The target is the copper binding protein CusF from Alphaproteobacteria.

Target sequence: MLRIATLLIFLATPLAAHEPGIGPNGGMRVDASPYRVELVPSGTVVNVYVTMDDESAVDTLTMTGTAILLIGGKPVRAPLAPTTPGVLSADTGVEIPADVKGAIQITGADGKTVQAKF

Starting nanobody, numbered sequentially along its chain: QVQLQESGGGLVQAGGSLRLSCAASERPVSDYTMGWYRQAPGKEREFVATILEDGFTMYADSVKGRFTISRDNAKNTVYLQMNSLKPEDTAVYYCAATEPGGYDGPDYWGQGTQVTVSS

Modelled complex:
């Protein structure tokens, strides 16, 4: 008897490894290979947490970036700068919605720029 | 520095379509974040759409679903396809370019093309 037809066959599709979700700091986290990028708005400041795909640490002191956030129906661009290890931050000067949409552009030490879409 | 020239504006009835073009010269459009902005009489210039260097697009809520920005690098041209036009879309439309890493709004502007939507 097979009892097991259940197997999981239909459940066995691996959940998408790149599915966005809530990150460890409470923000939306997405893949932007080779990084994982988590967007955490706090008042007028956006904090961007960056790790490698495998969760290893990233030296954000060697990185630059730009936040491009849709606030009040228009793109607000703000420069990202390192603030604490693994974090790039920008002050947009305006209150940021918790569910803000936009893009984070980050350029690593190798000069390559990647974008994280939110 | 890049130079931008818009074309394709005109008069169209509500519900109609137009395609705007932004021809660039001196520098490739792929070096910039490209965008479309518009200004109606008596109003401030407002964001319409942008296409980032890697092709990611964002739209103002008022045009999402009706307008599409695109880029043809071989022709060094950016387009705005405008469908389901409404009288409130009446404005001068500007093409704009932002340097990589720019955070203070667009650096270069075209001269604008008039779009008029009649009811």
């Amino acid at each position: 008897m097979l009892r097991i037809a259940t197997l999981l066959i239909f459940l066995a599709t691996p959940l998408a490894a790149h599915e966005p979700g809530i990150g460890p700091n409470g923000g939306m986290r997405v893949d932007a290979s080779p990084y994982r990028v988590e967007l955490v708005p706090s008042g007028t400041v956006v904090n961007v947490y960056v790790t490698m795909d495998d969760e290893s640490a990233v030296d954000t002191l060697t990185m630059t970036g730009t936040a491009i956030l849709l606030i009040g129906g228009k793109p607000v661009r703000a420069p990202l700068a390192p603030t604490t290890p693994g974090v790039l931050s920008a002050d947009t000067g305006v209150e940021i919605p918790a569910d803000v949409k936009g893009a984070i552009q980050i350029t690593g030490a190798d000069g390559k720029t990647v974008q994280a879409k939110f | 520095q890049v130079q931008l020239q818009e074309s394709g504006g005109g008069l169209v009835q509500a519900g109609g379509s137009l395609r705007l073009s932004c021809a660039a010269s001196e520098r490739p459009v792929s070096d910039y974040t490209m965008g479309w902005y518009r200004q109606a009489p008596g109003k401030e210039r407002e964001f319409v759409a942008t296409i980032l260097e890697d092709g990611f697009t964002m739209y103002a809520d008022s045009v999402k679903g009706r307008f599409t920005i695109s880029r043809d690098n071989a022709k060094n041209t950016v387009y705005l396809q405008m469908n389901s036009l409404k009288p409130e879309d009446t404005a001068v439309y500007y093409c704009a370019a932002t340097e990589p890493g720019g955070y203070d709004g667009p650096d270069y502007w075209g001269q604008g093309t008039q779009v008029t939507v009649s009811s």

Every structure and outcome here is computed, and none has been confirmed by experiment.

## Variant 1: Y103D

With the starting nanobody as the baseline, does Y103D in CDR3 leave predicted binding increased, decreased or unchanged?

Result: Essentially unchanged. The binder's Y103 rests against target R77, A78 and P79, whereas aspartate only grazes R77. The ring's contacts appear to be dispensable, but with no gain from the replacement, the baseline keeps tyrosine.

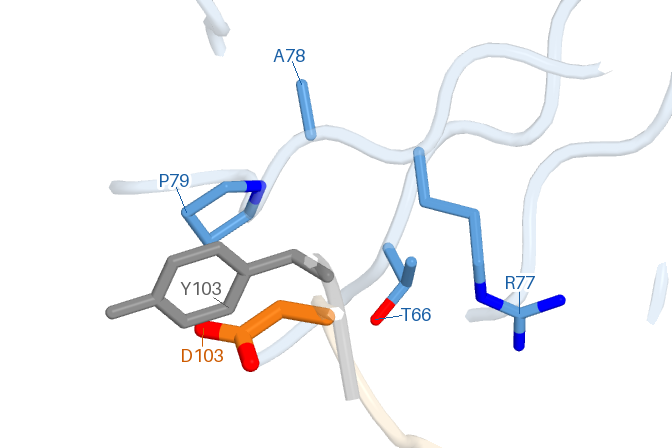
Y103D, with the old side chain in gray, the new one in orange, and target T66, R77, A78 and P79 in blue. Throughout, dashed lines are the polar contacts of just the one model drawn; the description keeps to bonds found in a majority of the models.

## Variant 2: M58N

What verdict describes the predicted binding consequence of M58N in CDR2?

Result: Decline. Methionine lies against target I68, L70 and G102, a nonpolar patch, and the variant cannot be placed on the target with confidence. The shorter, polar asparagine is probably a poor match for that surface.

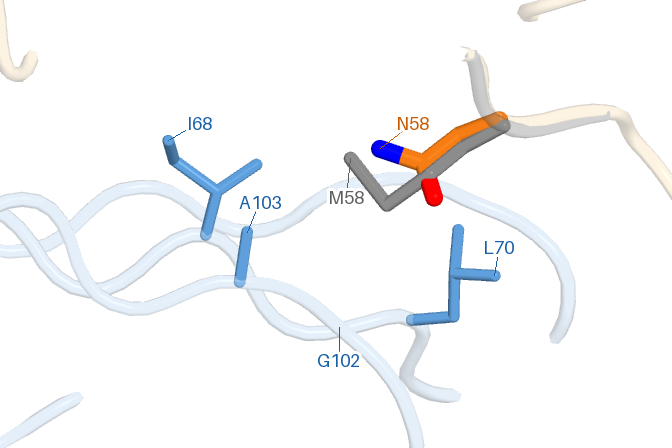
M58N laid onto the baseline's pose, near target I68, L70, G102 and A103.

## Variant 3: D54N

What is the effect of the CDR2 replacement D54N on modelled binding?

Result: Neutral. Aspartate touches target Q115 and hydrogen-bonds to it, while asparagine keeps the contact without the bond. Elsewhere, binder T98 meets target R77 and binder M58 leaves target I68. Neither the charge nor the hydrogen bond seems essential, and the baseline stands.

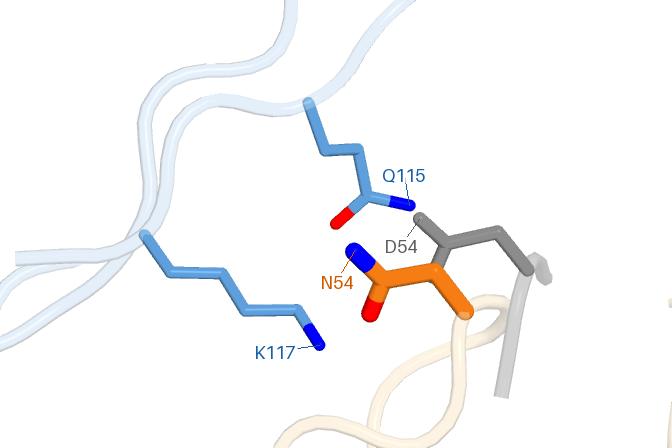
D54N beside target Q115 and K117.

## Variant 4: G102Q

Would swapping the baseline for the CDR3 variant G102Q improve predicted binding?

Result: No, it is a lateral change. The backbone of the binder's G102 hydrogen-bonds to target R77, whereas glutamine finds no stable contact. The contacts do not explain why losing this bond costs so little.

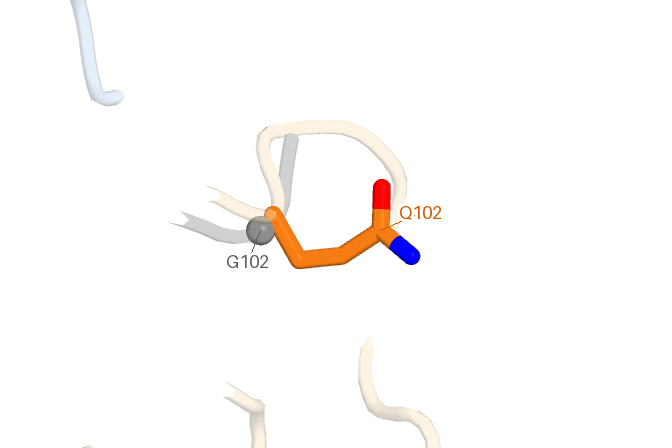
G102Q with the old binder laid onto the new pose and no target residue close enough to draw.

## Variant 5: Y103A

Is computed binding increased, decreased or unchanged by Y103A in the binder's CDR3?

Result: About unchanged. Alanine gives up the ring's packing on target R77, A78 and P79 and merely brushes V76 and R77. Two quite different side chains have now matched tyrosine, which suggests that this position contributes little. Y103 stays.

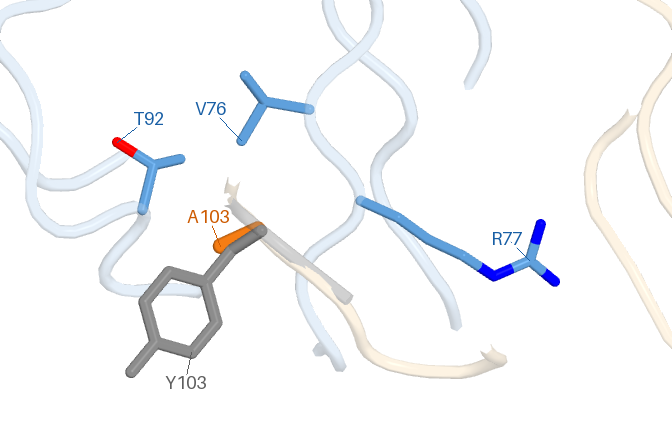
Y103A with the old binder laid onto the new pose, near target V76, R77 and T92.

## Variant 6: F56R

How would you sum up the expected binding consequence of F56R in CDR2?

Result: Decline. Phenylalanine sits against target A103 and K117, and with arginine no reliable binding arrangement emerges. A likely reason is that a positive charge replaces a nonpolar ring next to the target's positively charged lysine.

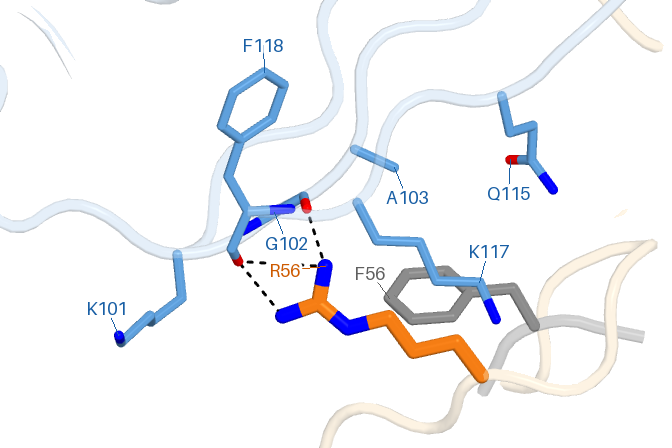
F56R among target K101, G102, A103, Q115, K117 and F118.

## Variant 7: M58K

What effect does M58K in CDR2 have on predicted binding?

Result: Negative. Methionine's contacts with target I68, L70 and G102 give way to an uncertain pose. Lysine has comparable reach but a charged tip, so its failure alongside asparagine's suggests that the patch needs a nonpolar partner and that length is not enough.

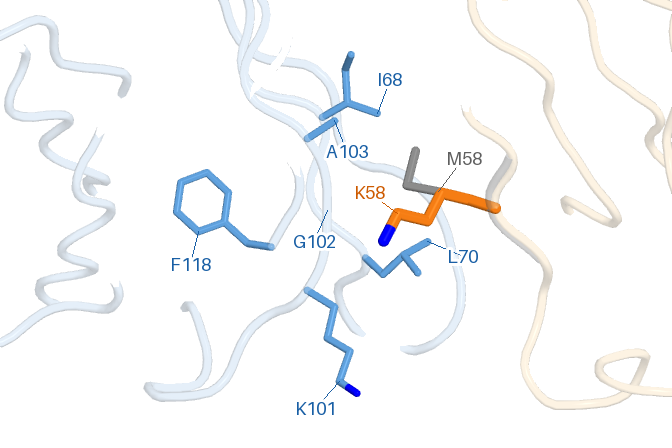
M58K laid onto the baseline's pose, with target residues including I68, L70, G102 and A103.

## Variant 8: G102S

Would adopting G102S in the binder's CDR3 be expected to improve binding?

Result: Yes, an improvement. Serine makes the same backbone hydrogen bond to target R77 as glycine, so the contacts do not account for the gain. One possibility is that it steadies the flexible loop while adding little bulk. G102S joins the baseline.

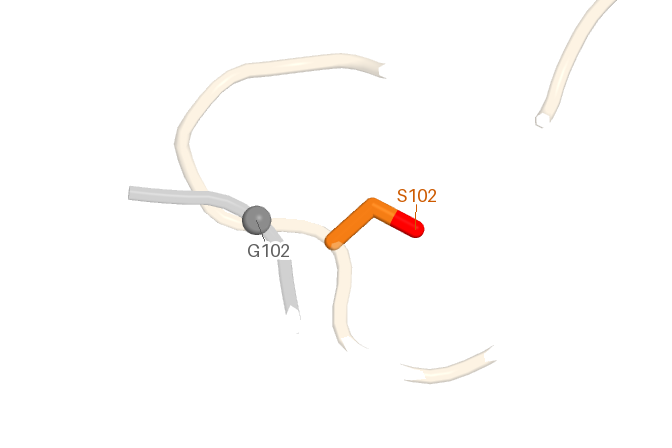
G102S, with no target residue near enough to be drawn.

## Variant 9: D54L

Does adding D54L in CDR2 increase predicted binding, decrease it or leave it unchanged?

Result: Increased, by a large margin. Aspartate's hydrogen bond to target Q115 is replaced by leucine packing against V114 and Q115. Since removing the charge with asparagine makes little difference, the benefit probably comes from laying a nonpolar side chain along this target strand. The baseline is now D54L+G102S.

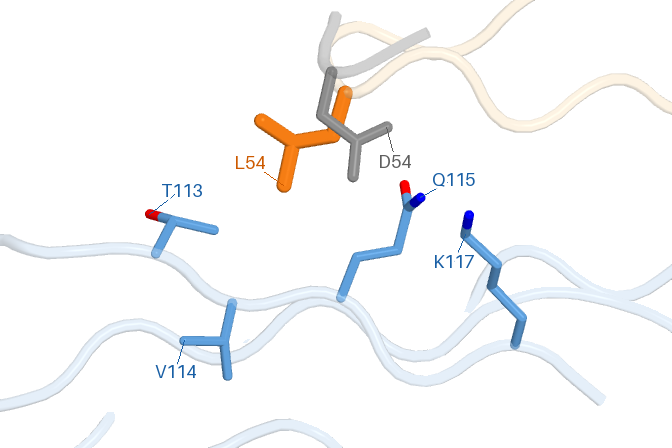
D54L beside target T113, V114, Q115 and K117.

## Variant 10: M58L

What is the consequence of M58L in CDR2 for modelled binding?

Result: None. In this baseline methionine touches target I68, while leucine touches target G102 and K117. Binder L52 shifts from target I68 to Q115, and binder F56 from target G102 to A116. Binder T57 gains a backbone hydrogen bond to target K117, and the framework's F47 loses target K74. These changes seem to balance, consistent with another nonpolar residue being acceptable here. M58 stays.

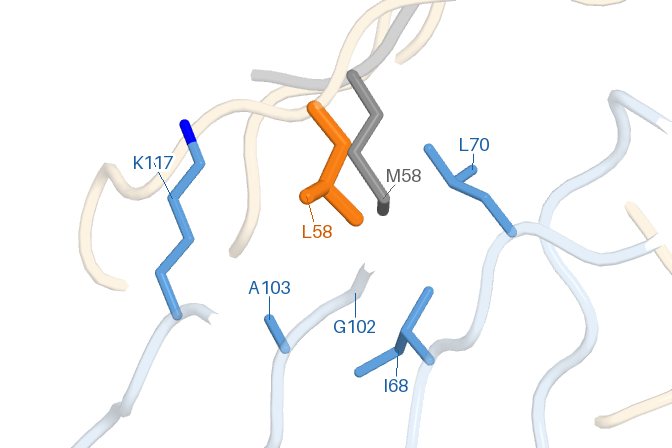
M58L near target I68, L70, G102, A103 and K117.

## Variant 11: S102Y

What is the computed effect of the CDR3 replacement S102Y on binding?

Result: Strongly negative. Serine's backbone hydrogen bond to target R77 disappears, and tyrosine makes only glancing contact with that residue. The bulky ring may disfavor a loop shape that serine supports.

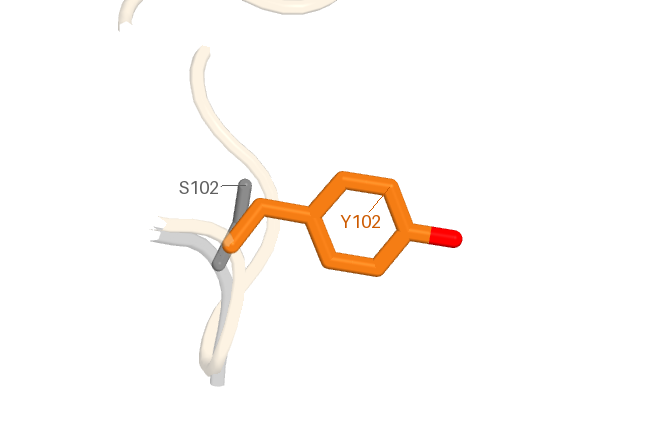
S102Y, with no target residue within drawing range.

## Variant 12: S102K

Would exchanging the baseline for its S102K variant improve predicted binding?

Result: No, a large setback. Lysine retains this CDR3 position's backbone hydrogen bond to target R77, but binder P100 loses its own. Binder M58 gains contact with target L70 and G102, evidently without compensating. A long, positive side chain may unsettle the loop around the target's arginine.

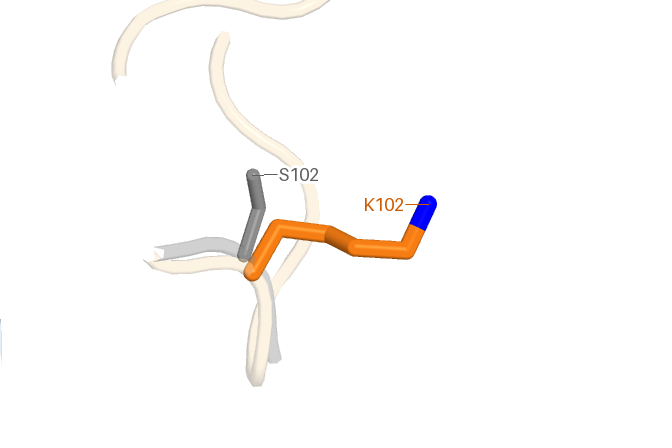
S102K, with no target residue close enough to show.

## Variant 13: T98E

Should predicted binding after T98E in CDR3 be classed as increased, decreased or unchanged?

Result: Decreased. Threonine packs against target R77, whereas glutamate hardly meets it, and binder P100 and S102 both lose their backbone hydrogen bonds to it. Opposite charges might suggest a salt bridge, but none appears. The loop's fit around R77 seems to matter more than charge pairing.

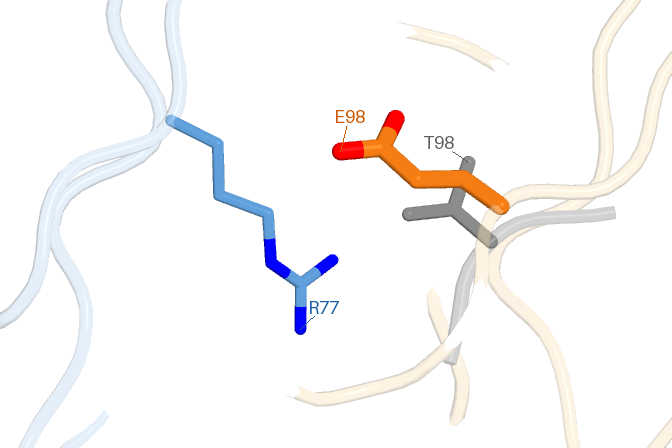
T98E beside target R77.

## Variant 14: F56I

Which word describes the modelled binding consequence of F56I in CDR2?

Result: Improvement. Phenylalanine here contacts target G102, A103, Q115 and K117, and isoleucine keeps the last three while trading G102 for A116. Binder T57 gains a backbone hydrogen bond to target K117, binder M58 reaches target L70, and binder L52 moves from target I68 to Q115.

A smaller side chain that remains nonpolar may seat CDR2 better, although similar shifts accompany M58L without a gain. The baseline becomes D54L+F56I+G102S.

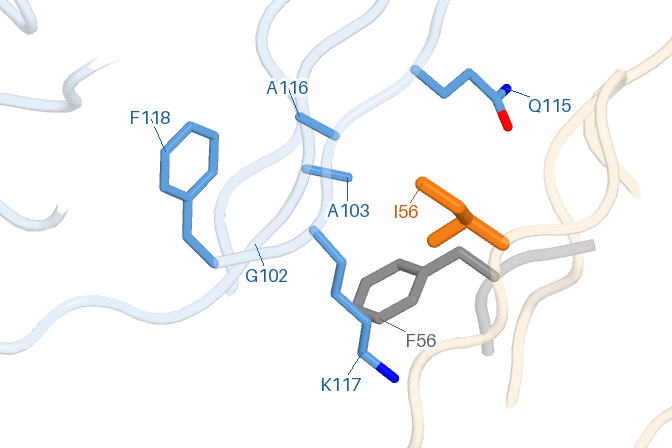
F56I among target G102, A103, Q115, A116, K117 and F118.

## Variant 15: S102W

What effect is S102W in CDR3 expected to have on binding?

Result: Negative. Tryptophan preserves serine's backbone hydrogen bond to target R77, but the one from binder P100 is lost, as with lysine. Three larger residues now fall short of serine, and glutamine only matches glycine, which points to a preference for a small side chain.

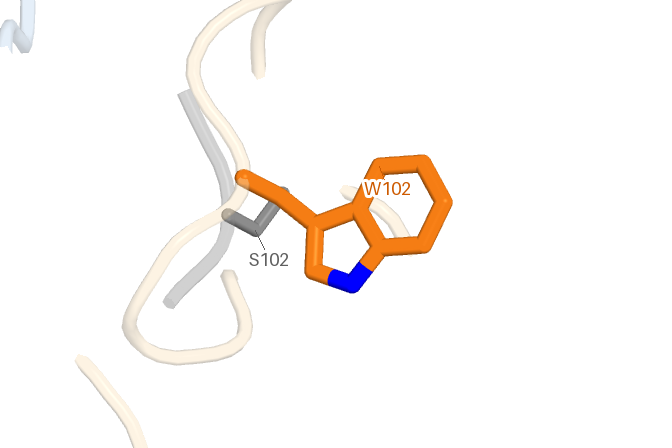
S102W, with no target residue near enough to appear.

## Variant 16: L52Q

Would moving from the baseline to the CDR2 variant L52Q improve computed binding?

Result: No, a setback. Leucine rests on target Q115, while glutamine only skims target I68, R77 and Q105. Binder M58 also loses contact with target A103. The polar amide appears to give up useful packing without finding a hydrogen bond in return.

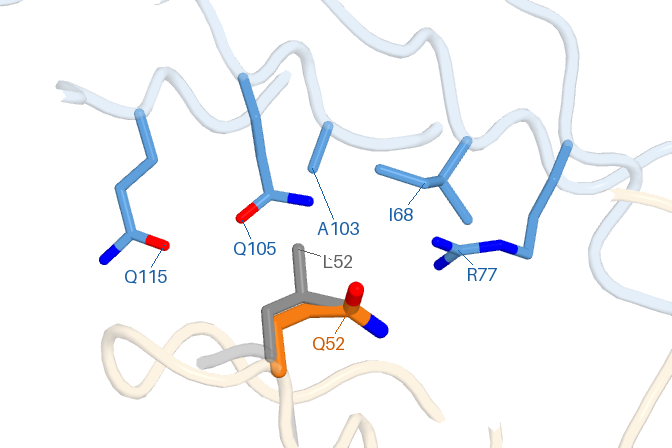
L52Q among target I68, R77, A103, Q105 and Q115.

## Variant 17: G55R

With G55R in CDR2, is modelled binding increased, decreased or unchanged?

Result: Roughly unchanged. Glycine and arginine alike make only marginal contact with target Q115. The position probably lies at the rim of the interface, where a large charged side chain can point toward solvent. The baseline keeps glycine.

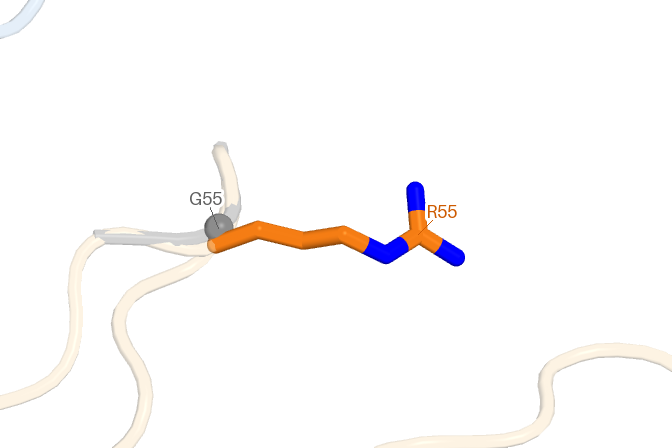
G55R, with no target residue close enough to be drawn.

## Variant 18: L54R

What is the predicted binding consequence of L54R in CDR2?

Result: Decline. In this baseline leucine lies along target T113, V114 and Q115. Arginine still touches T113 and Q115 and adds a hydrogen bond to the T113 backbone, but it loses V114. As with aspartate, a hydrogen bond here seems to be worth less than leucine's nonpolar packing.

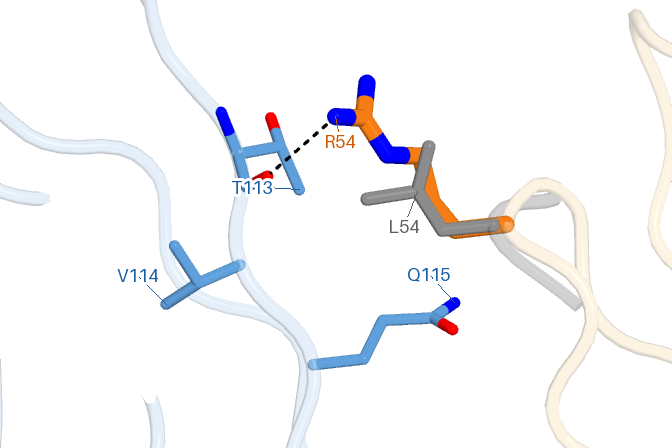
L54R beside target T113, V114 and Q115.

## What this target wants from a binder

The best design is D54L+F56I+G102S, which is predicted to bind far better than the starting nanobody and has a confidently modelled interface.

Final sequence: QVQLQESGGGLVQAGGSLRLSCAASERPVSDYTMGWYRQAPGKEREFVATILELGITMYADSVKGRFTISRDNAKNTVYLQMNSLKPEDTAVYYCAATEPGSYDGPDYWGQGTQVTVSS

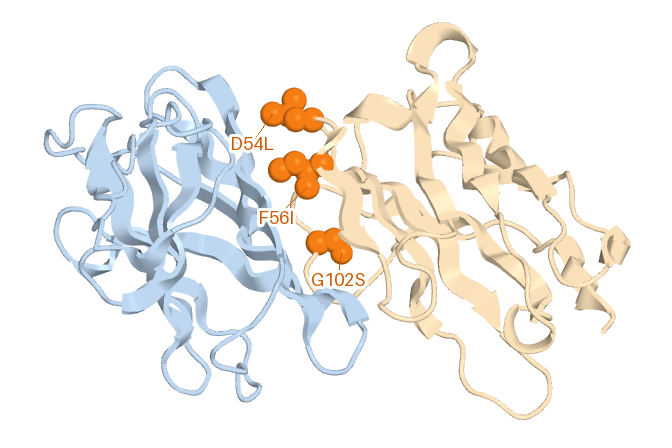
The whole final complex, with the target in pale blue, the binder in pale orange and the side chains changed by D54L+F56I+G102S as orange spheres.

The predictions favor a nonpolar CDR2 face laid across the target's strands. Binder L52 meets target Q115, L54 covers target T113 to Q115, and I56 contacts target A103 and Q115 to K117. Binder M58 lies on target I68, L70, G102 and A103, and leucine does about as well at this position in the baseline where it is tried. Alongside these, binder T57 makes a backbone hydrogen bond to target K117, and framework F47 rests on target L70, K74 and P75.

They also favor a CDR3 that fits closely around target R77. The binder's T98 packs against it, P100 and S102 hold it through backbone hydrogen bonds, and T33 in CDR1 adds another hydrogen bond. Serine is the best residue tried at binder position 102, while positions 55 and 103 tolerate the replacements tried without benefiting from them.

On the binder, the predictions argue against glutamine at 52, arginine at 56, asparagine or lysine at 58, and a charged residue in place of leucine at 54. They likewise disfavor bulky side chains at 102 and glutamate at 98, even though its charge complements the target's arginine.